The target is photosystem reaction center subunit H from Chengkuizengella, possibly just one domain of the protein, and the binder is a 79-residue minibinder.

Target sequence: MHKARDIIGLPVIEIEKGEQTGSVKDFLLNNNWEIQAIILEGKRWFSSTRIVDWKNIISFGKDAVTIQNEEVIQQLDDVSNQFHPLYDGEKKILGLPILTVNGHELGMVDDVYFGGKLGRKIIGYELTDGLISDIQDGKKWMPAPIQITVGKDAIIVPVQSEQDLEDS

Starting binder: SVEDKFQFLKIVAKSPSFTDEEALDLFQDFFEDEEDVSGEMKETLMNGMDRRLAKSTAPNAEELKARAAALKKRLGLSN

Folding the sequences together gives this model.
Amino acid sequence: MHKARDIIGLPVIEIEKGEQTGSVKDFLLNNNWEIQAIILEGKRWFSSTRIVDWKNIISFGKDAVTIQNEEVIQQLDDVSNQFHPLYDGEKKILGLPILTVNGHELGMVDDVYFGGKLGRKIIGYELTDGLISDIQDGKKWMPAPIQITVGKDAIIVPVQSEQDLEDS
Amino acid sequence: SVEDKFQFLKIVAKSPSFTDEEALDLFQDFFEDEEDVSGEMKETLMNGMDRRLAKSTAPNAEELKARAAALKKRLGLSN
């Protein structure tokens, strides 16, 4: 399993020639809140945003992300623009408040875990309130709930997610 | 970090958001991927998994208990 921030900035290496094609800038999440693609840091001063679809990623390694060749790199298009960046952009997940269906605020998204063998699925959310509780108790983790609603202004989770967080 | 993953997995051990098989898969991935896991971390996580599986109503609960026992043996845990 991988903490998403640990992948940000890693070199993206194509294995056919052993060459770096870019670095990981961000993730794109689909409407089922799974990782759809990585966004590459561009090396060209006016190039369009480049992505690698999840199916074309060989591995998230400790020191690099590997892909087969540079031909799997695509440009971001209108269909991909409907997806949600994790860290940067108007529709980003980072900093969204998480509320239970009862209106209880659990915190804000600070990071995510995605599964190794579970593949592209987000398995947990790191939460922050940006306050004294983070200093005293550290950041809290919420397991990814089966039912989640991601809106423009908030993420809505079942009441069970509050209990999971309190038990941490 | 290894510590962050450890804290998250302690929650996974108790969470109904995962199937028993999914929880065990996540534990196995952690031990395979991380080299600097202390004996205390191994023991804490596997005791939590044992408690989870003891309450399991999954159809494959006995298979999952056997997988957990094998994992404990690979980790050098003996009970």
């Amino acid at each position: 399993m991988h903490k998403a921030r640990d992948i940000i900035g890693l070199p993206v290496i194509e294995i056919e020639k052993g060459e770096q094609t870019g670095s990981v800038k961000d993730f794109l999440l689909n409407n089922n809140w799974e990782i759809q693609a990585i966004i590459l840091e561009g090396k060209r001063w006016f190039s369009s945003t480049r992505i690698v679809d999840w199916k074309n990623i060989i591995s998230f390694g400790k020191d690099a992300v590997t892909i087969q060749n540079e031909e799997v790199i695509q440009q971001l298009d209108d269909v991909s623009n409907q997806f949600h960046p994790l860290y940067d952009g108007e529709k980003k997940i980072l900093g969204l408040p998480i509320l239970t269906v009862n209106g209880h605020e659990l915190g804000m998204v600070d990071d995510v875990y995605f599964g190794g063998k579970l593949g592209r699925k987000i398995i947990g959310y790191e939460l922050t309130d940006g306050l004294i509780s983070d200093i005293q108790d550290g950041k809290k983790w919420m397991p990814a709930p089966i039912q989640i609603t991601v809106g423009k202004d908030a993420i809505i989770v079942p009441v069970q997610s509050e209990q999971d967080l309190e038990d941490s | 970090s290894v510590e962050d993953k450890f804290q998250f997995l302690k929650i996974v051990a108790k969470s109904p958001s995962f199937t028993d098989e999914e929880a065990l898969d996540l534990f196995q991935d952690f031990f395979e991927d991380e080299e600097d896991v202390s004996g205390e971390m191994k023991e804490t996580l596997m005791n939590g998994m044992d408690r989870r599986l003891a309450k399991s109503t999954a159809p494959n609960a006995e298979e999952l208990k056997a997988r957990a026992a094998a994992l404990k043996k690979r980790l050098g845990l003996s009970n």

The site combines target strand residues, including Y113, I123, G124, W141 and P143, with the N-terminus, a loop carrying K117, L118 and K121, and the C-terminal stretch from Q160 to S168. The starting binder meets it with helix 1, helix 2 and the loop between them. All structures and outcomes here come from a structural model, so they are plausible predictions that no measurement has confirmed. Mutations always refer to the binder, and each step is compared with the baseline, the best design up to that point.

Step 1 is E22→R, in helix 2, and predicted affinity is far lower. E22 forms a salt bridge with target K121, whereas the arginine variant has no reliable binding pose. Putting a positive charge beside that lysine probably turns attraction into repulsion. The starting design remains the baseline.

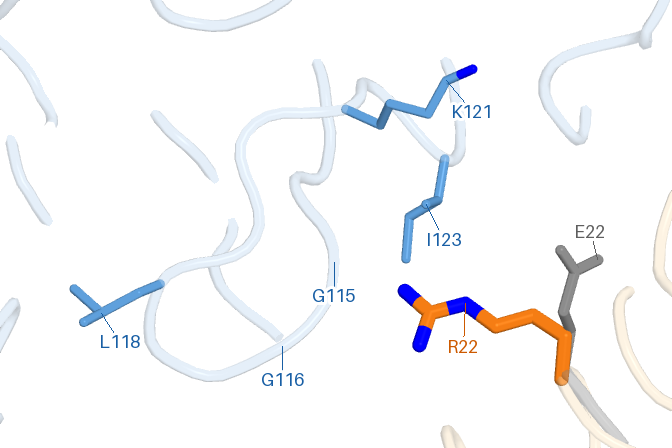
E22→R beside target L118, K121 and I123, with the old side chain in gray, the new one in orange and target residues in blue. Each close-up shows one of several predicted models, with close polar atoms joined by dashes; the description keeps to bonds found in a majority of the models.

Step 2, E63→A in helix 4, gives a better predicted binder. Neither side chain makes lasting contact with the target, so local contacts do not explain the gain. Elsewhere, binder D4 adds a salt bridge to target K139, and binder Q7 and S17 settle against target W141 and P143, while binder K5 and P16 lose some packing. A63 is carried forward.

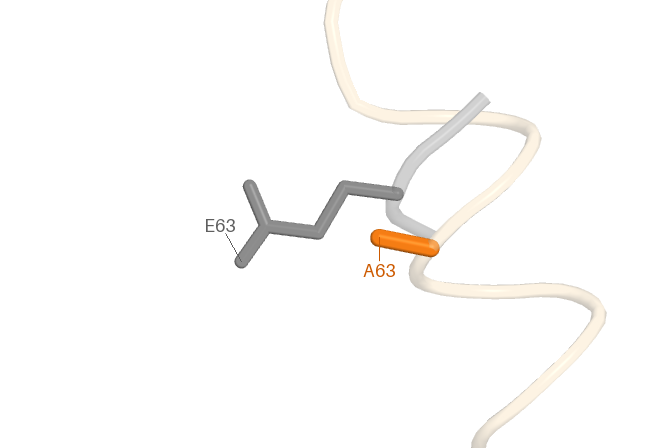
E63→A, with no target residue close enough to be drawn.

Step 3 tries I11→G in helix 1, with a strongly negative predicted effect. The isoleucine rests on target P143 and S168, while glycine holds no steady contact, and the contacts gained in step 2 disappear. In this baseline, removing the side chain probably leaves a gap that its neighbors do not make up for. I11 stays.

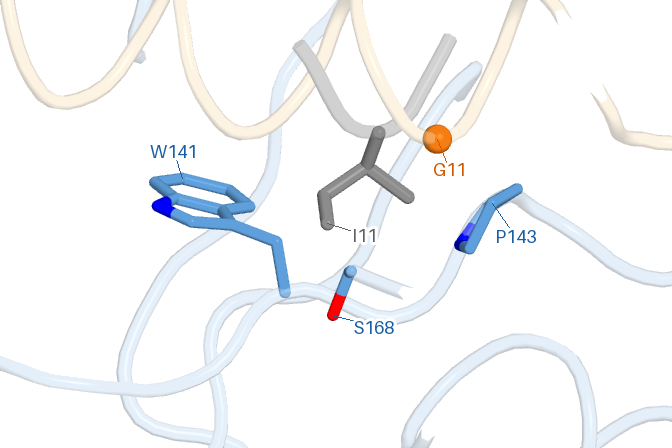
I11→G near target W141, P143 and S168.

Step 4 pairs D4→Q with E32→K, and the result is a much poorer predicted binder. No dependable pose emerges. D4, in helix 1, pairs with target K3 and K139, despite the like charge of target E126 nearby, while E32, in helix 2, has no stable partner. Losing the salt bridges is the likelier cause, but the mutations are not separated. Both are dropped.

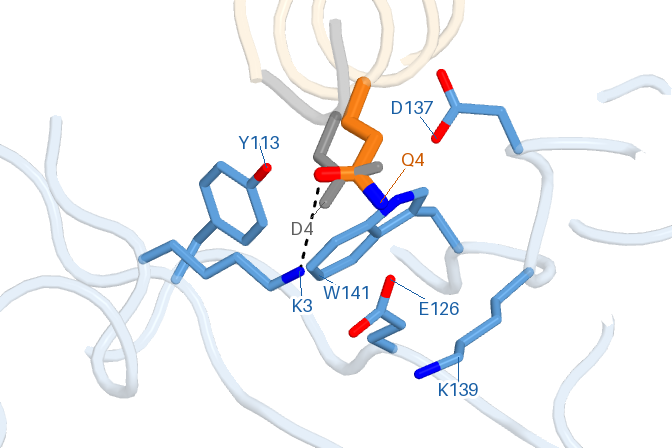
D4→Q among target K3, E126, K139 and W141.

In step 5, K5→G with I11→M leaves predicted affinity about the same. Binder K5 lies against target M1, and G5 instead makes a backbone hydrogen bond to target Y113. Methionine keeps the isoleucine's contact with target P143 but not with S168. Both changes may be tolerated, or their effects may cancel. The baseline stands.

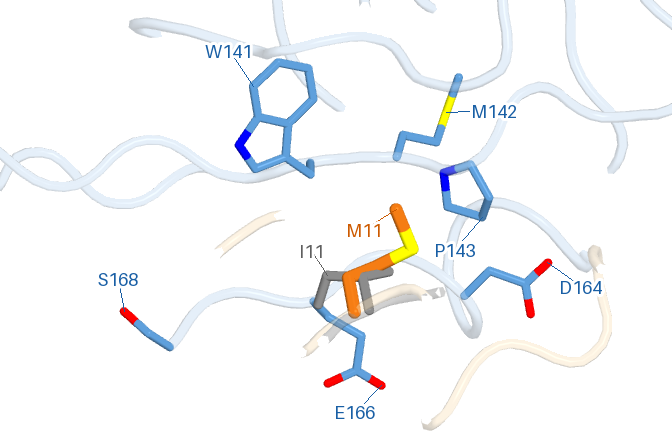
I11→M near target W141, P143 and S168.

Step 6 combines D4→W and D33→Y, and the predicted effect is negative. Tryptophan gives up the salt bridges to target K3 and K139 and leans on target W141. In helix 2, D33 only grazes target M1, whereas tyrosine reaches target K117. The added packing may not repay the lost charge pairing, though neither mutation is isolated. Neither is kept.

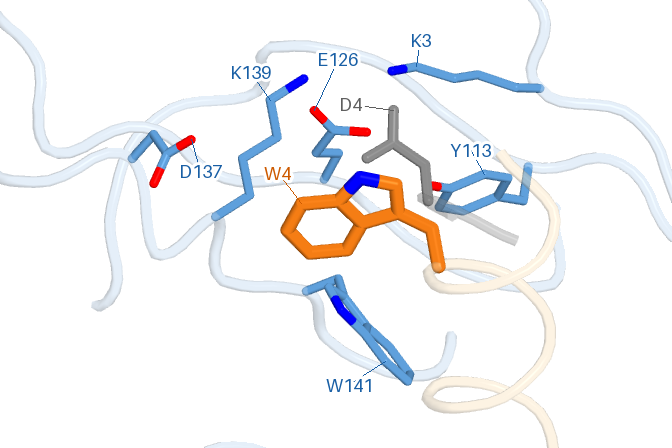
D4→W near target K3, K139 and W141.

With Q7→H in step 7, predicted affinity is higher. Glutamine at this helix 1 position lies against target W141, and histidine keeps that contact while also reaching target S168. Its flat ring plausibly suits the tryptophan surface. Binder K10 gains a salt bridge to target E166, and binder I11 trades target S168 for E166, although binder K14 and S17 lose contacts. H7 joins the baseline.

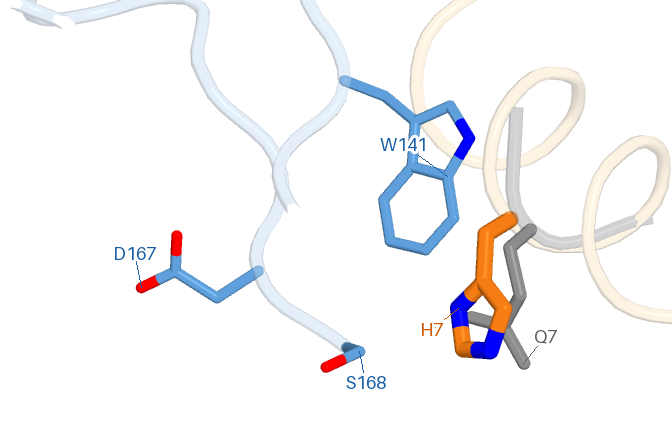
Q7→H beside target W141, D167 and S168.

Step 8 is D4→F, and predicted affinity drops sharply. The aspartate's salt bridges to target K3 and K139 are impossible for phenylalanine, and the model cannot place the binder with confidence. This single mutation agrees with steps 4 and 6, suggesting that the two lysines favor a negative partner. D4 is retained.

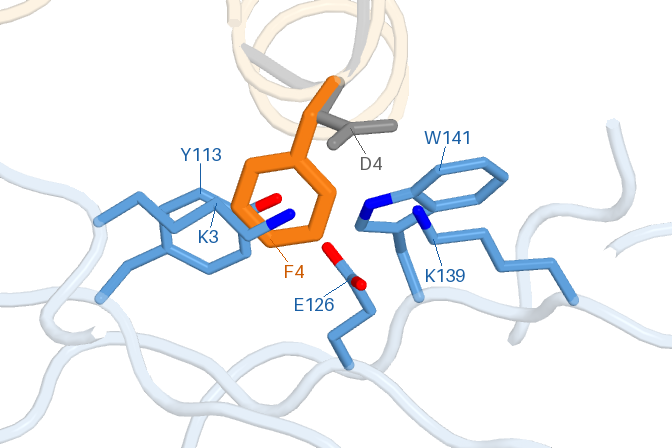
D4→F, laid onto the earlier design's pose, near target K3, K139 and W141.

Step 9, K5→W, has essentially no predicted effect. Lysine touches target M1, while tryptophan spreads across target M1, H2, K3 and Y113. Meanwhile binder F8 and L9 lose their hold on target M1, and binder K14 loses its salt bridge to target E166. The ring seems to redistribute contacts without a net benefit, and K5 stays.

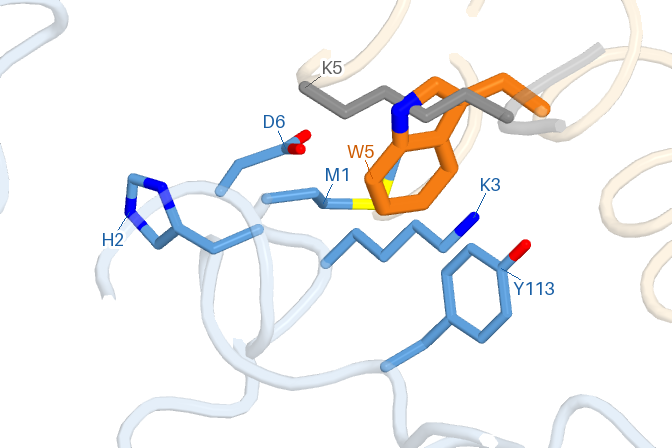
K5→W against target M1, H2, K3 and Y113.

For step 10, D33→E, predicted affinity is about unchanged. The aspartate only brushes target M1, and the longer glutamate hydrogen bonds to its backbone. A bond to a chain end, which is often mobile, may be worth little. The mutation is not adopted.

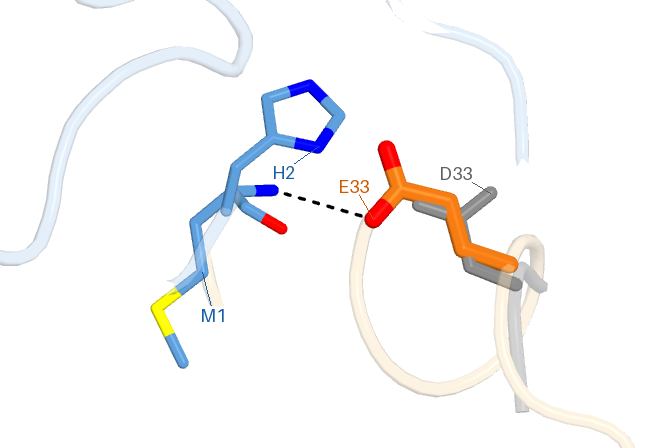
D33→E near target M1 and H2.

Step 11, D33→S, yields neither a better nor a poorer predicted binder. Serine gives up the faint contact with target M1, while binder L26 picks up target L118. Position 33 appears to need neither its charge nor its reach. The baseline keeps D33.

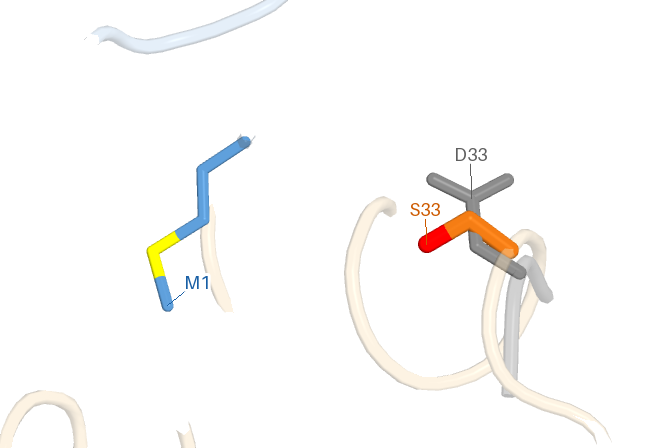
D33→S near target M1.

In step 12 the mutation is D29→T, in helix 2, and the predicted effect is neutral. Both side chains merely skim target M1, so there seems to be little to gain or lose in this pose. D29 remains.

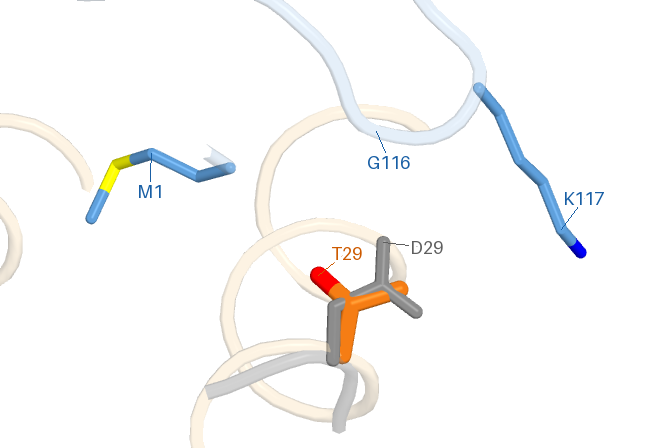
D29→T near target M1, G116 and K117.

Step 13 brings S1→K together with F8→S, making a far poorer predicted binder. S1, at the binder's N-terminus, hydrogen bonds to target D6, and F8, in helix 1, nestles among target M1, Y113, I123, G124 and W141. The variant finds no convincing pose. A small polar serine probably leaves this largely hydrophobic patch uncovered, though S1→K may contribute. Both are discarded.

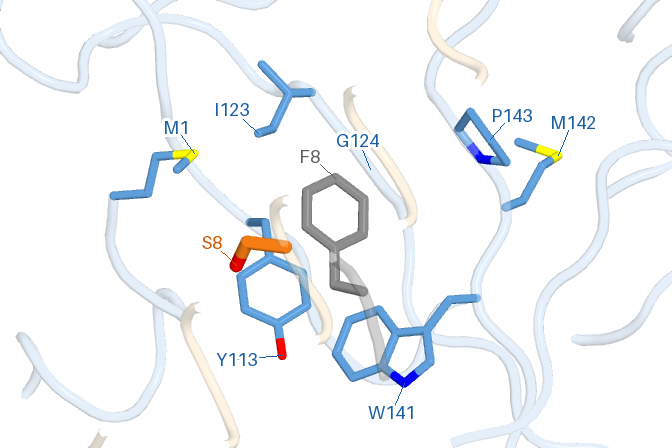
F8→S facing target M1, Y113, I123, G124 and W141.

Step 14 tests F8→W, and predicted affinity is lower. Tryptophan keeps most of the phenylalanine's partners, loses target I123 and adds target Y125 and M142. The pose shifts, and the salt bridges from binder D4 to target K3 and from binder K10 to target E166 break. The larger ring seems to fit only by displacing the binder. F8 is kept at this step.

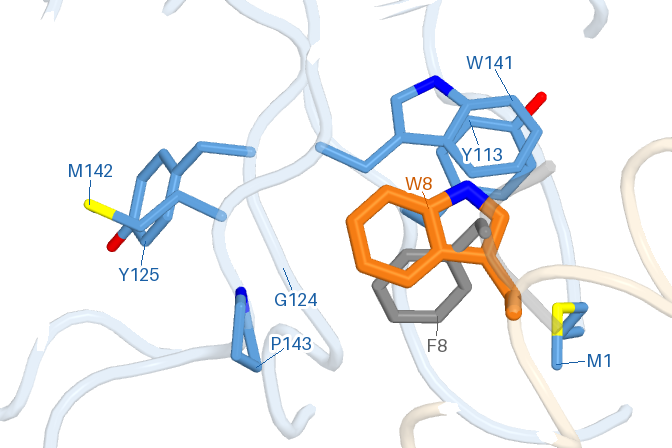
F8→W among target Y113, G124, Y125, W141 and M142.

The predicted effect of step 15, H7→N, is strongly negative. Histidine contacts target W141 and S168, but asparagine holds neither, and the binder's salt bridges to target K139 and E166 also go. Asparagine is probably too short to reach the tryptophan, which both glutamine and histidine do. H7 stays.

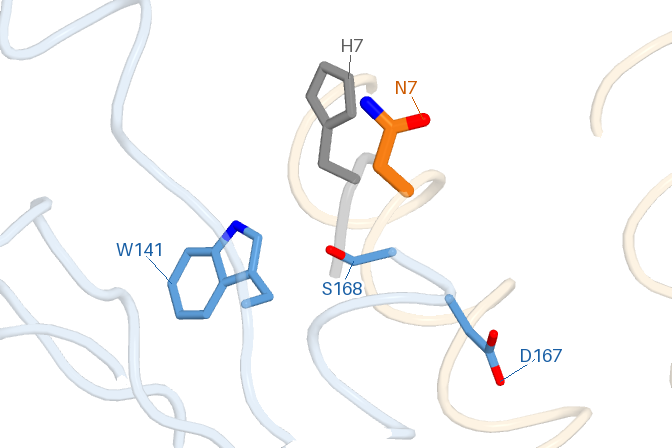
H7→N near target W141, D167 and S168.

Step 16 combines F8→L with I11→G and gives a far better predicted binder. Leucine keeps the phenylalanine's contacts with target Y113, G124 and W141 but releases M1 and I123. Where the isoleucine rests on target W141, P143 and E166, glycine only skims P143, D164 and E166. Binder K14 gains a hydrogen bond to the backbone of target Q163 and packs against target D164, and binder K5 bonds to the backbone of target M1.

Two smaller residues may let helix 1 seat more snugly. Since I11→G alone is strongly unfavorable in step 3, its effect seems to depend on its surroundings, which now include L8 and H7. F8→L is never tested alone, so the credit belongs to the pair, and both enter the baseline.

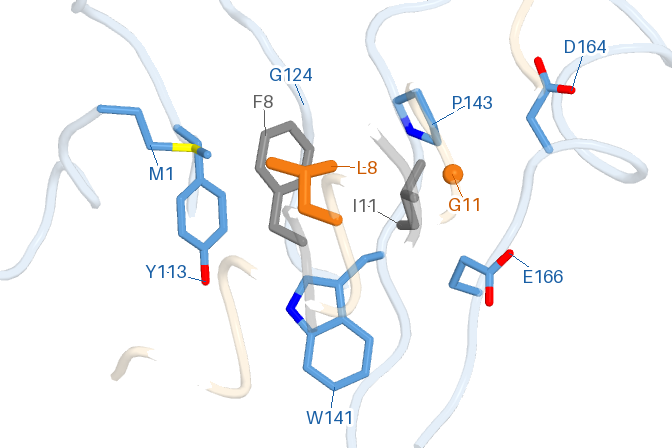
F8→L and I11→G near target Y113, G124, W141, P143, D164 and E166.

In step 17, K10→E in helix 1 makes predicted affinity much lower. Lysine lies against target E166 and forms a salt bridge with it, while glutamate keeps no steady contact. Binder D4 also loses its bonds to target K139 and W141. Repulsion from E166 probably unsettles the helix, and K10 is retained.

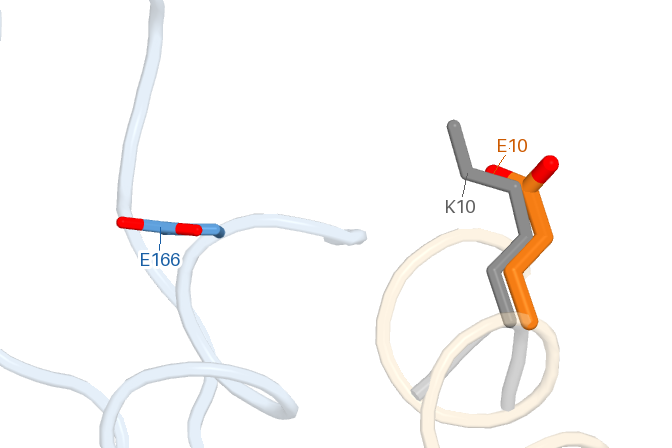
K10→E beside target E166.

The best design overall is the one from step 16, carrying Q7→H, F8→L, I11→G and E63→A. It is a far better predicted binder than the start, with a confidently modelled interface.

Final binder: SVEDKFHLLKGVAKSPSFTDEEALDLFQDFFEDEEDVSGEMKETLMNGMDRRLAKSTAPNAEALKARAAALKKRLGLSN

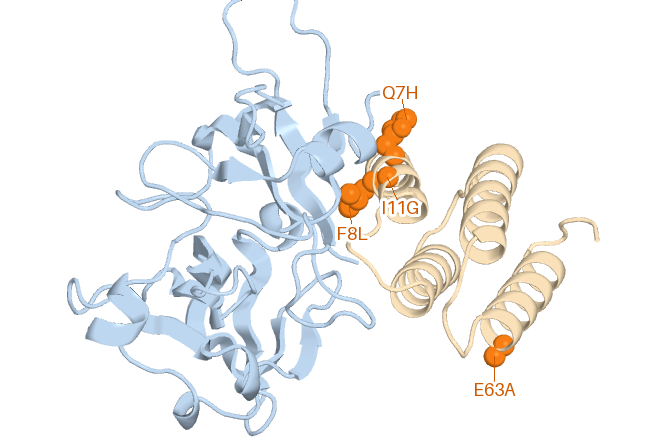
The whole final complex, with the target in pale blue, the binder in pale orange and the side chains that differ from the start as orange spheres.

The predictions favor a binder whose helix 1 covers the target's Y113, G124 and W141 patch, with matching charges on either side. Binder position 8 does best with a hydrophobic side chain of moderate size, and position 7 with histidine against target W141. Glycine at position 11 is favored only alongside L8 and H7; with F8, the position does better when filled. Position 4 favors an acid for target K3 and K139, position 10 a base for target E166, and position 22 an acid for target K121.

In the final model, binder K14 through S17 also engage the target's C-terminal region, and binder F18 and L26 cover target L118 and I123, though none of these is tested by mutation. Binder D29 ends up paired with target K117, so its earlier tolerance may no longer hold. Positions 5 and 33 appear permissive, and alanine at 63 is favored for reasons the contacts leave unclear. The predictions argue against reversing the charge at 10 or 22, removing it at 4, shortening 7 to asparagine, or placing tryptophan, and probably a small polar residue, at 8.